# Fitting a minibinder to the global nitrogen regulator

How does a small helical protein hold on to a surface that is partly oily and partly polar? Nonpolar side chains favor burial, while polar groups give up their water at a cost unless a new partner replaces it. Our site, on the global nitrogen regulator of Synechococcus elongatus, presents both.

Here is the target: MLANENSLLTMFRELGSGKLPLQIEQFERGKTIFFPGDPAERVYLLVKGAVKLSRVYESGEEITVALLRENSVFGVLSLLTGQRSDRFYHAVAFTPVQLFSVPIEFMQKALIERPELANVMLQGLSSRILQTEMMIETLAHRDMGSRLVSFLLILCRDFGIPSPDGITIDLKLSHQAIAEAIGSTRVTVTRLLGDLRESKLIAIHKKRITVFNPVALSQQFS

And here is our 76-residue starting binder: SEFNRKLRRAVREAEKRFNAKEGITEADKERVREALKDPGYQERLREVFRPAQLLGFNEEQIVATILKELKMFLAQ

Folding the sequences together gives this model.
Amino acid sequence: MLANENSLLTMFRELGSGKLPLQIEQFERGKTIFFPGDPAERVYLLVKGAVKLSRVYESGEEITVALLRENSVFGVLSLLTGQRSDRFYHAVAFTPVQLFSVPIEFMQKALIERPELANVMLQGLSSRILQTEMMIETLAHRDMGSRLVSFLLILCRDFGIPSPDGITIDLKLSHQAIAEAIGSTRVTVTRLLGDLRESKLIAIHKKRITVFNPVALSQQFS
Amino acid sequence: SEFNRKLRRAVREAEKRFNAKEGITEADKERVREALKDPGYQERLREVFRPAQLLGFNEEQIVATILKELKMFLAQ
Repeated sequence: MLANENSLLTMFRELGSGKLPLQIEQFERGKTIFFPGDPAERVYLLVKGAVKLSRVYESGEEITVALLRENSVFGVLSLLTGQRSDRFYHAVAFTPVQLFSVPIEFMQKALIERPELANVMLQGLSSRILQTEMMIETLAHRDMGSRLVSFLLILCRDFGIPSPDGITIDLKLSHQAIAEAIGSTRVTVTRLLGDLRESKLIAIHKKRITVFNPVALSQQFS
Repeated sequence: SEFNRKLRRAVREAEKRFNAKEGITEADKERVREALKDPGYQERLREVFRPAQLLGFNEEQIVATILKELKMFLAQ
């Protein structure tokens, strides 16, 4: 990986300095970035924080489909097709967030004019696809213990920072938020996390989970 | 191979961090260095590296996981 490979942010800033209509947007935790059904007119880059993508059903139930990390691009469905579409997901600030956003038309033009931007965006979209595939595998487990372990490993990958004791997931996670992600209940998640702590596989401090050895955790349910 | 090159790079970085930790003696460093030459232990590290890659962990996360293995080896 080249030293300047991490340059979606840099490339978006270059678009802004060229008098393109780049907007900087900020959202407090819990605020909606876009609702399902909204016109899909802009593409977003997550500069700081985490964004939750979810599906909302008529019952009011909400199922988490992704937790996006910094340097993720989202809101891209109609970007390559040229066809107008409505937002499919509810996008919510999971933490305080800072976003860059650009109208789809300008992003389409920029992708044609700057092939290196297309390559960097494809790498970002590939990471998003990988998380989606791992979430599908997570939800395919019939056992809720296995779902929780699988989900924690995804979070280690996407939000994990090294710590003296292992890898700490750098998110404050409520048991309800975890339950929504794995299709479980808060009570069940609380019990399962307790089991993992008793087995010395994780620690929890100030709602942050530390996974002591992610490879050992992965091998518990292979 | 590319797998072996990446593995060796990650192990070297993990050893550097192990050797830099407070309280690590020269005897500790030598024990770990000798373990890294042992084919059986090299295979154990491959069994750590391969699943970490398949989980999609970045290099820093992989190095941290390997470092934990080196610490566990020393504690034995």

All structures and binding effects here are computed, and none has been tested by experiment. Each step mutates the binder and is compared with the baseline, the best design up to that point.

## Helices 3 and 4 at the target surface

We begin with p.Pro51Gln/p.Lys68Gln, which is predicted to boost binding greatly. In binder helix 3, position 51 rests against target Val215 before and after. In helix 4, Gln68 keeps the lysine's hydrogen bond to the backbone of target Asp165 and also nestles against target Asp165, Gly166, Phe212 and Asn213, while binder Met72 gains contact with that asparagine. The shorter, neutral glutamine may fit these loops better, although the mutations share the credit. Both enter the baseline.

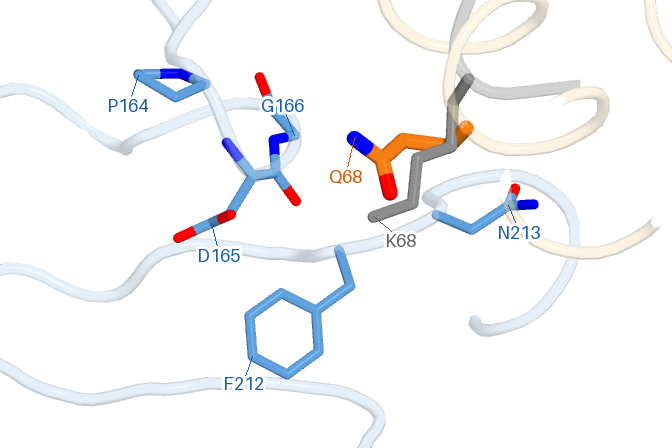
Here is p.Lys68Gln, with the old side chain gray, the new one orange, and target Pro164, Asp165, Gly166, Phe212 and Asn213 blue. Only one of the repeated predictions is pictured each time, with dashes for its possible hydrogen bonds; a bond that most other predictions lack is treated as absent in the text.

Next, p.Ala52Leu/p.Gln68Trp is predicted to diminish binding. Leu52 reaches target Pro214 and Val215, where alanine only grazes the valine. Trp68 still lies against target Phe212 and Asn213 but loses the bond to Asp165, and binder Leu55, Gln61 and Ala64 each give up a contact. Perhaps the added bulk unsettles the wider interface. We keep neither mutation.

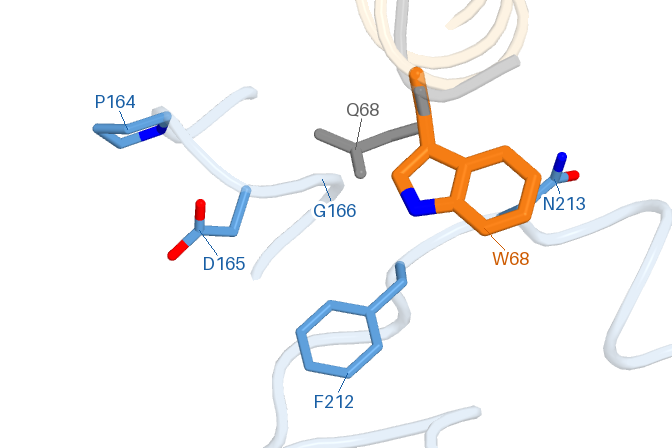
We see p.Gln68Trp beside target Asp165, Phe212 and Asn213.

With p.Lys71Ile, predicted binding diminishes, so the lysine stays. Lys71, in helix 4, donates a hydrogen bond to the backbone of target Pro164. Isoleucine has no side-chain donor and finds no lasting contact, which probably explains the loss.

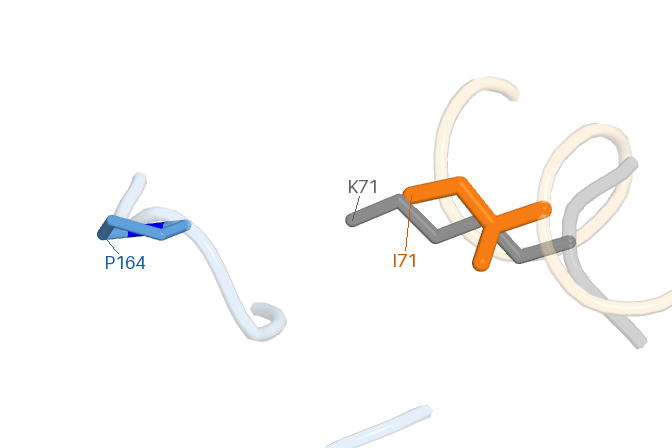
This view shows p.Lys71Ile with target Pro164.

## Helix 1, away from the interface

The mutation p.Leu7Ala leaves predicted binding essentially unchanged. Neither side chain at this helix 1 position holds a contact with the target, so trimming it plausibly costs the interface little. The baseline stands.

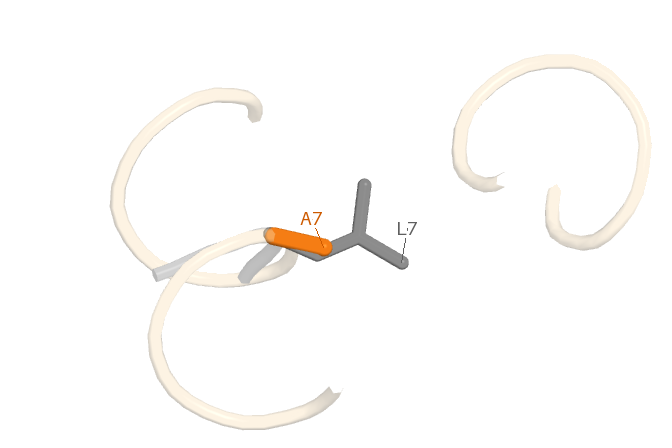
Here is p.Leu7Ala, with no target residue near enough to draw.

## Along helix 4, the connecting loop and helix 3

For p.Lys71Arg/p.Met72Glu, binding is predicted to hold level, and the pair is not carried forward. Arginine, another positively charged donor, preserves the bond to the backbone of target Pro164. Glu72 adds a hydrogen bond to target Asn213, but binder Ala64 and Gln68 lose some packing. Gains and losses may cancel.

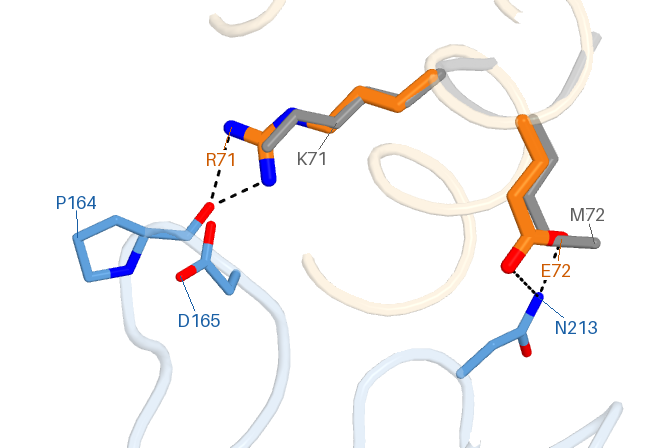
The pair p.Lys71Arg/p.Met72Glu appears with target Pro164, Asp165 and Asn213.

Now take p.Phe57Leu/p.Gln61Glu, which is predicted to diminish binding. From the binder's connecting loop, Phe57 lies against target Cys156, Arg157, Ile167 and Pro214; the smaller leucine loses the arginine. In helix 4, Gln61 hydrogen-bonds to the backbone of target Cys156, Arg157 and Gly160, and Glu61 retains none of these bonds. Glutamate has nearly the same shape but cannot donate to a carbonyl when charged. Either mutation could be responsible, and both are dropped.

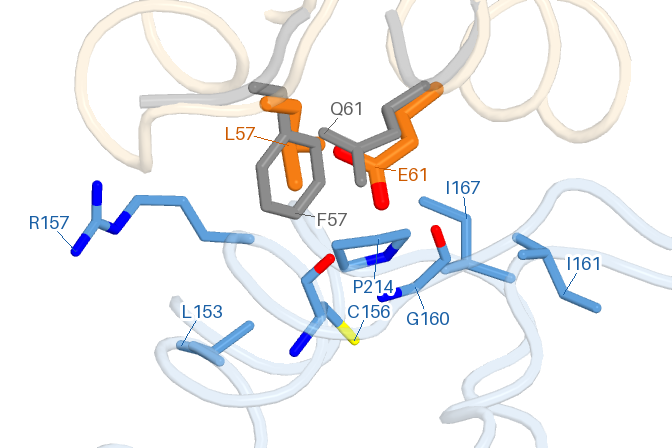
Target Cys156, Arg157, Gly160, Ile167 and Pro214 accompany p.Phe57Leu/p.Gln61Glu.

The step p.Leu55Ile/p.Lys71Leu diminishes predicted binding and is set aside. In helix 3, Ile55 maintains contact with target Leu153, whereas Leu71 forfeits the bond to target Pro164. That echoes isoleucine at 71 and suggests the missing donor matters, though a cost from Ile55 remains possible.

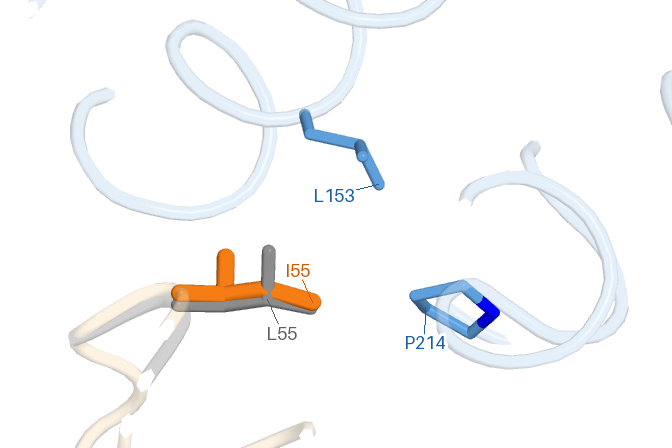
We see p.Leu55Ile with target Leu153 and Pro214.

On its own, p.Gln68His is predicted to diminish binding sharply. Like tryptophan, histidine touches target Phe212 and Asn213 but loses the backbone bond to Asp165 and the fit against Asp165 and Gly166. Histidine can donate hydrogen bonds, so the likely difficulty is geometry: a rigid ring may not place its donor where a flexible side chain can. Gln68 remains.

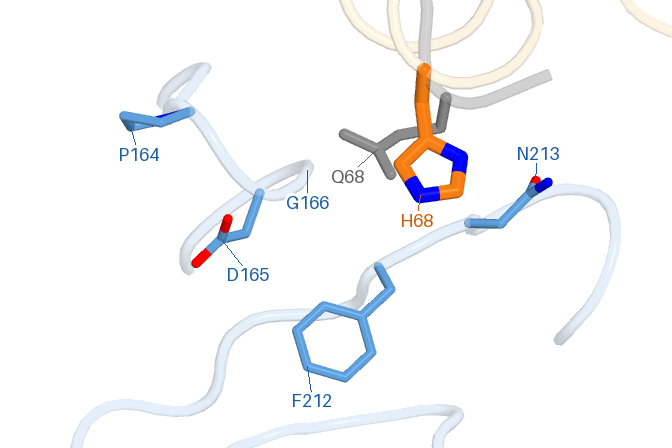
Here p.Gln68His is drawn with target Asp165, Gly166, Phe212 and Asn213.

Introducing p.Gln51Lys/p.Met72Glu makes little difference to predicted binding, and the baseline holds. Lys51 rests on target Val215 just as glutamine does. Glu72 trades packing for a hydrogen bond with target Asn213, while binder Gln68 again loses some packing, so the new bond seems to bring no net benefit.

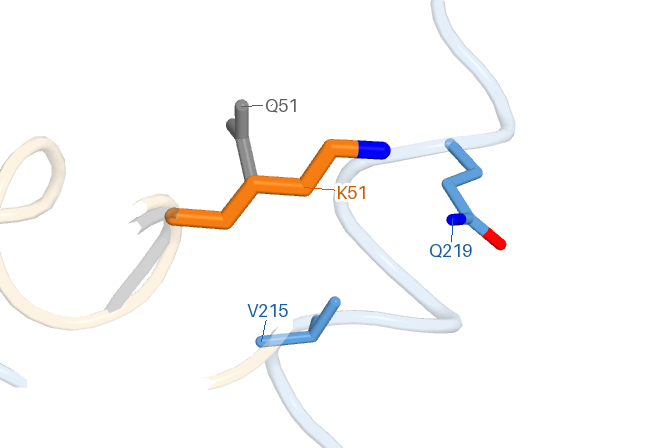
This view shows p.Gln51Lys with target Val215 and Gln219.

## Helix 3 and its neighbors

The combination p.Leu55Gly/p.Glu60Gln is predicted to diminish binding, so we discard it. Position 60, in helix 4, only brushes target Pro162 in either form. Glycine at 55 removes the side chain that covers target Leu153, and it also tends to destabilize helices, making it the likelier cause.

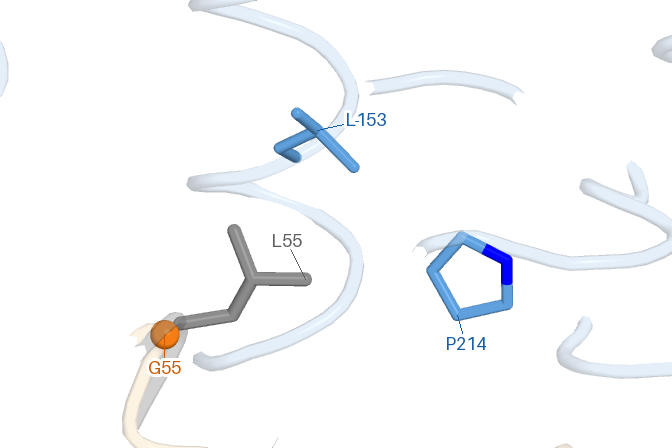
Target Leu153 and Pro214 are shown beside p.Leu55Gly.

Under p.Leu55Gln/p.Thr65Ile, modeled binding diminishes. Gln55 gains a hydrogen bond to target Ser218 but leaves Leu153, and binder Phe57 loses target Ile167. In helix 4, Ile65 meets target Pro214 and Val215 as threonine does. A polar bond may be poor compensation for nonpolar burial, although the two mutations' effects cannot be separated. Neither is retained.

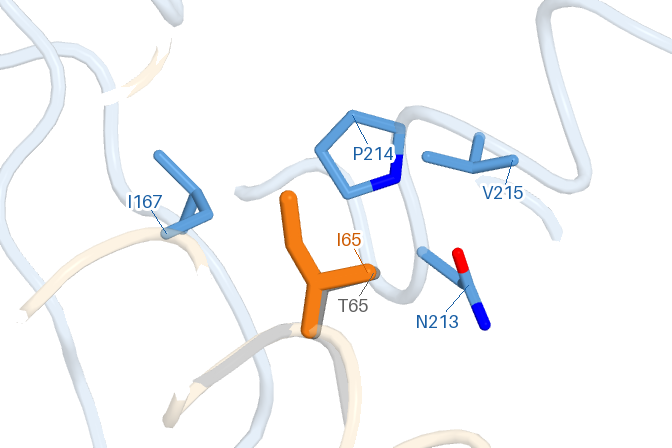
Here is p.Thr65Ile with target Ile167, Asn213, Pro214 and Val215.

Then comes p.Leu55Phe, predicted to boost binding slightly. The ring keeps target Leu153 and extends across Pro214, Val215 and Ser218. A broader hydrophobic side chain appears to cover this largely nonpolar patch more fully. Phe55 joins the baseline.

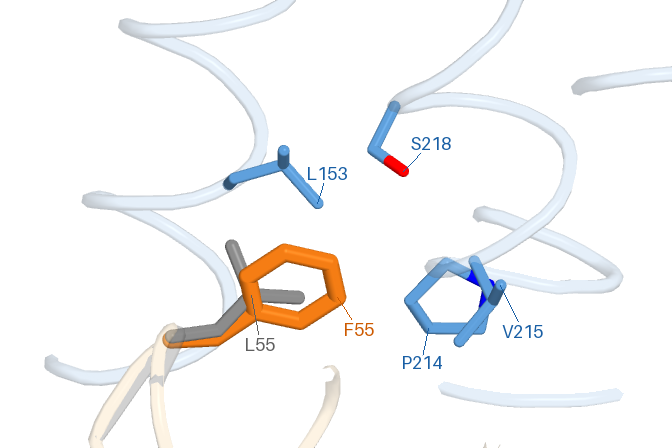
We see p.Leu55Phe with target Leu153, Pro214, Val215 and Ser218.

## An outlying binder loop

With p.Lys21Asp, we expect about the same binding. The charge reverses, but neither residue at this loop position engages the target steadily, which fits the indifference. We keep Lys21.

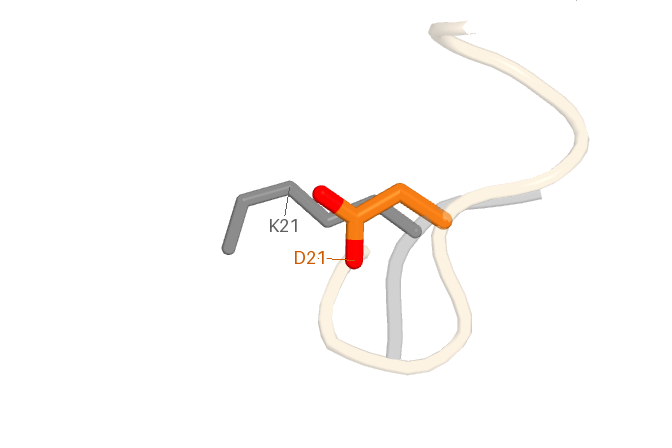
The mutation p.Lys21Asp appears with no target residue close enough to show.

## From helix 3 through the loop to helix 4

The mutation p.Gln51Trp has little predicted effect on binding and is not adopted. Tryptophan spreads from target Val215 onto Leu153, Pro214 and Ser218. Meanwhile binder Phe55 gives up target Pro214, Val215 and Ser218 and meets Met134 and Ile154 instead. The rings seem to compete for one patch, so the extra bulk mostly redistributes contact.

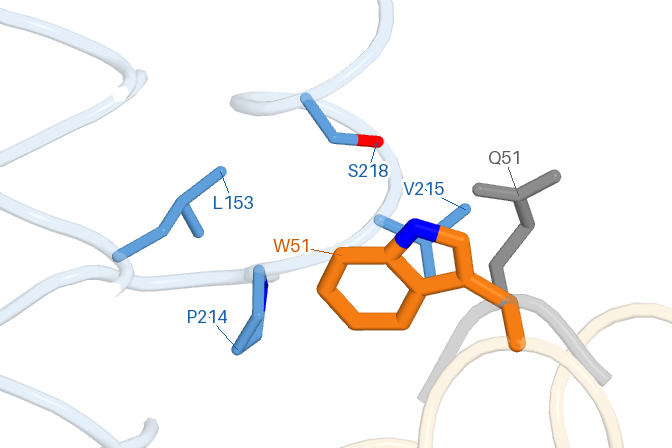
Target Leu153, Pro214, Val215 and Ser218 accompany p.Gln51Trp.

For p.Phe55Ser/p.Thr65Ile, the prediction is diminished binding. Small, polar Ser55 abandons the patch around target Leu153 and merely skims target Met134 and Arg157. Ile65 adds contact with target Ile167, apparently without making up for the missing ring. The baseline is unchanged.

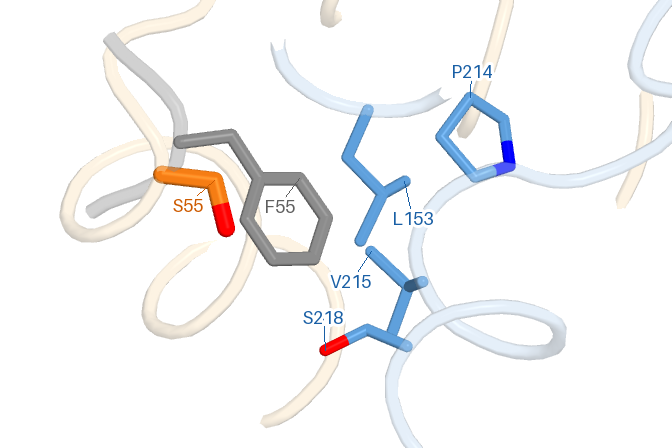
This view shows p.Phe55Ser with target Leu153, Pro214, Val215 and Ser218.

Together, p.Phe57Gln/p.Thr65Ile are predicted to diminish binding severely, and both are rejected. This binder cannot be placed reliably on the target, so we have no new contacts to interpret. Losing the ring that lies against target Cys156, Arg157, Ile167 and Pro214 is a plausible cause, but Ile65 is never tested alone and may contribute.

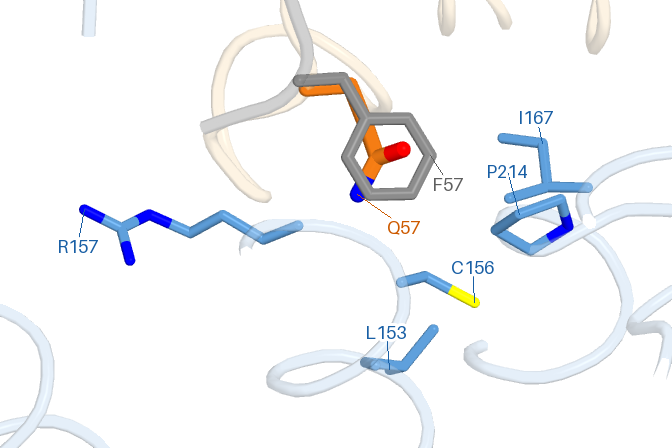
Here p.Phe57Gln is drawn with target Cys156, Arg157, Ile167 and Pro214.

At the adjacent loop position, p.Gly56Arg is predicted to diminish binding. Glycine hardly reaches target Arg157, while arginine lies against both Arg157 and Leu130 of the target, so the contacts do not explain the decline. Repulsion between the arginines is one possibility, and a loop shape that favors glycine is another. Gly56 stays.

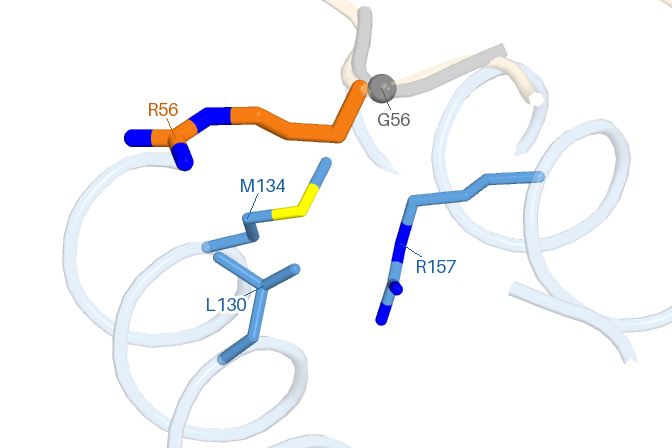
We see p.Gly56Arg beside target Leu130, Met134 and Arg157.

In helix 4, p.Glu60Ala/p.Leu67Lys gives predicted binding a slight boost. Position 60 still only grazes target Pro162, and Lys67 brushes target Ser163 and Pro164, where leucine has no stable contact. The clearer changes lie nearby: binder Gln68 adds a hydrogen bond to the backbone of target Phe212, and binder Lys71 forms a salt bridge with target Asp165. A more positive helix may suit this aspartate-bearing loop, though neither mutation can be credited alone. Both are carried forward.

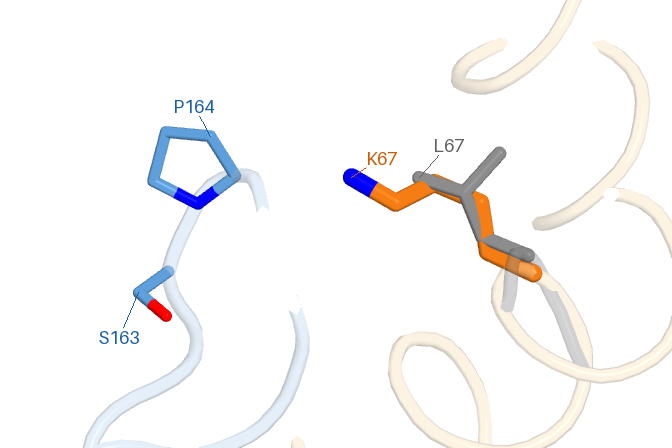
Target Ser163 and Pro164 are shown with p.Leu67Lys.

## The whole interface

The best design of the series carries p.Pro51Gln/p.Leu55Phe/p.Glu60Ala/p.Leu67Lys/p.Lys68Gln, a set predicted to boost binding greatly over the start, and its interface is modeled with confidence.

Its sequence is: SEFNRKLRRAVREAEKRFNAKEGITEADKERVREALKDPGYQERLREVFRQAQLFGFNEAQIVATIKQELKMFLAQ

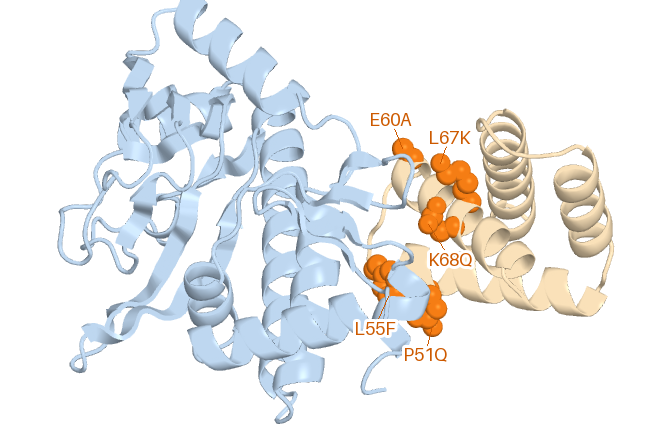
The whole final complex shows the target in pale blue, the binder in pale orange, and side chains that differ from the start as orange spheres.

So what does this target want? The predictions favor hydrophobic rings at binder positions 55 and 57, with Phe55 covering target Leu153, Pro214 and Val215, and Phe57 against target Cys156, Arg157 and Ile167. Alongside them, they favor flexible donors that reach the target's backbone: Gln61 for target Cys156, Arg157 and Gly160, and Gln68 for target Asp165 and Phe212. Binder position 71 does best with a positively charged donor such as lysine. The case for positions 57 and 61 rests on paired mutations, while positions 51 and 72 appear more tolerant.

The predictions argue against rings at binder position 68, aliphatic residues at 71, small or polar residues at 55 and arginine at 56, and they suggest caution over replacing Phe57, Gln61 or Thr65. Overall, they favor a binder that covers the nonpolar patch while keeping its hydrogen bonds to the target's backbone intact.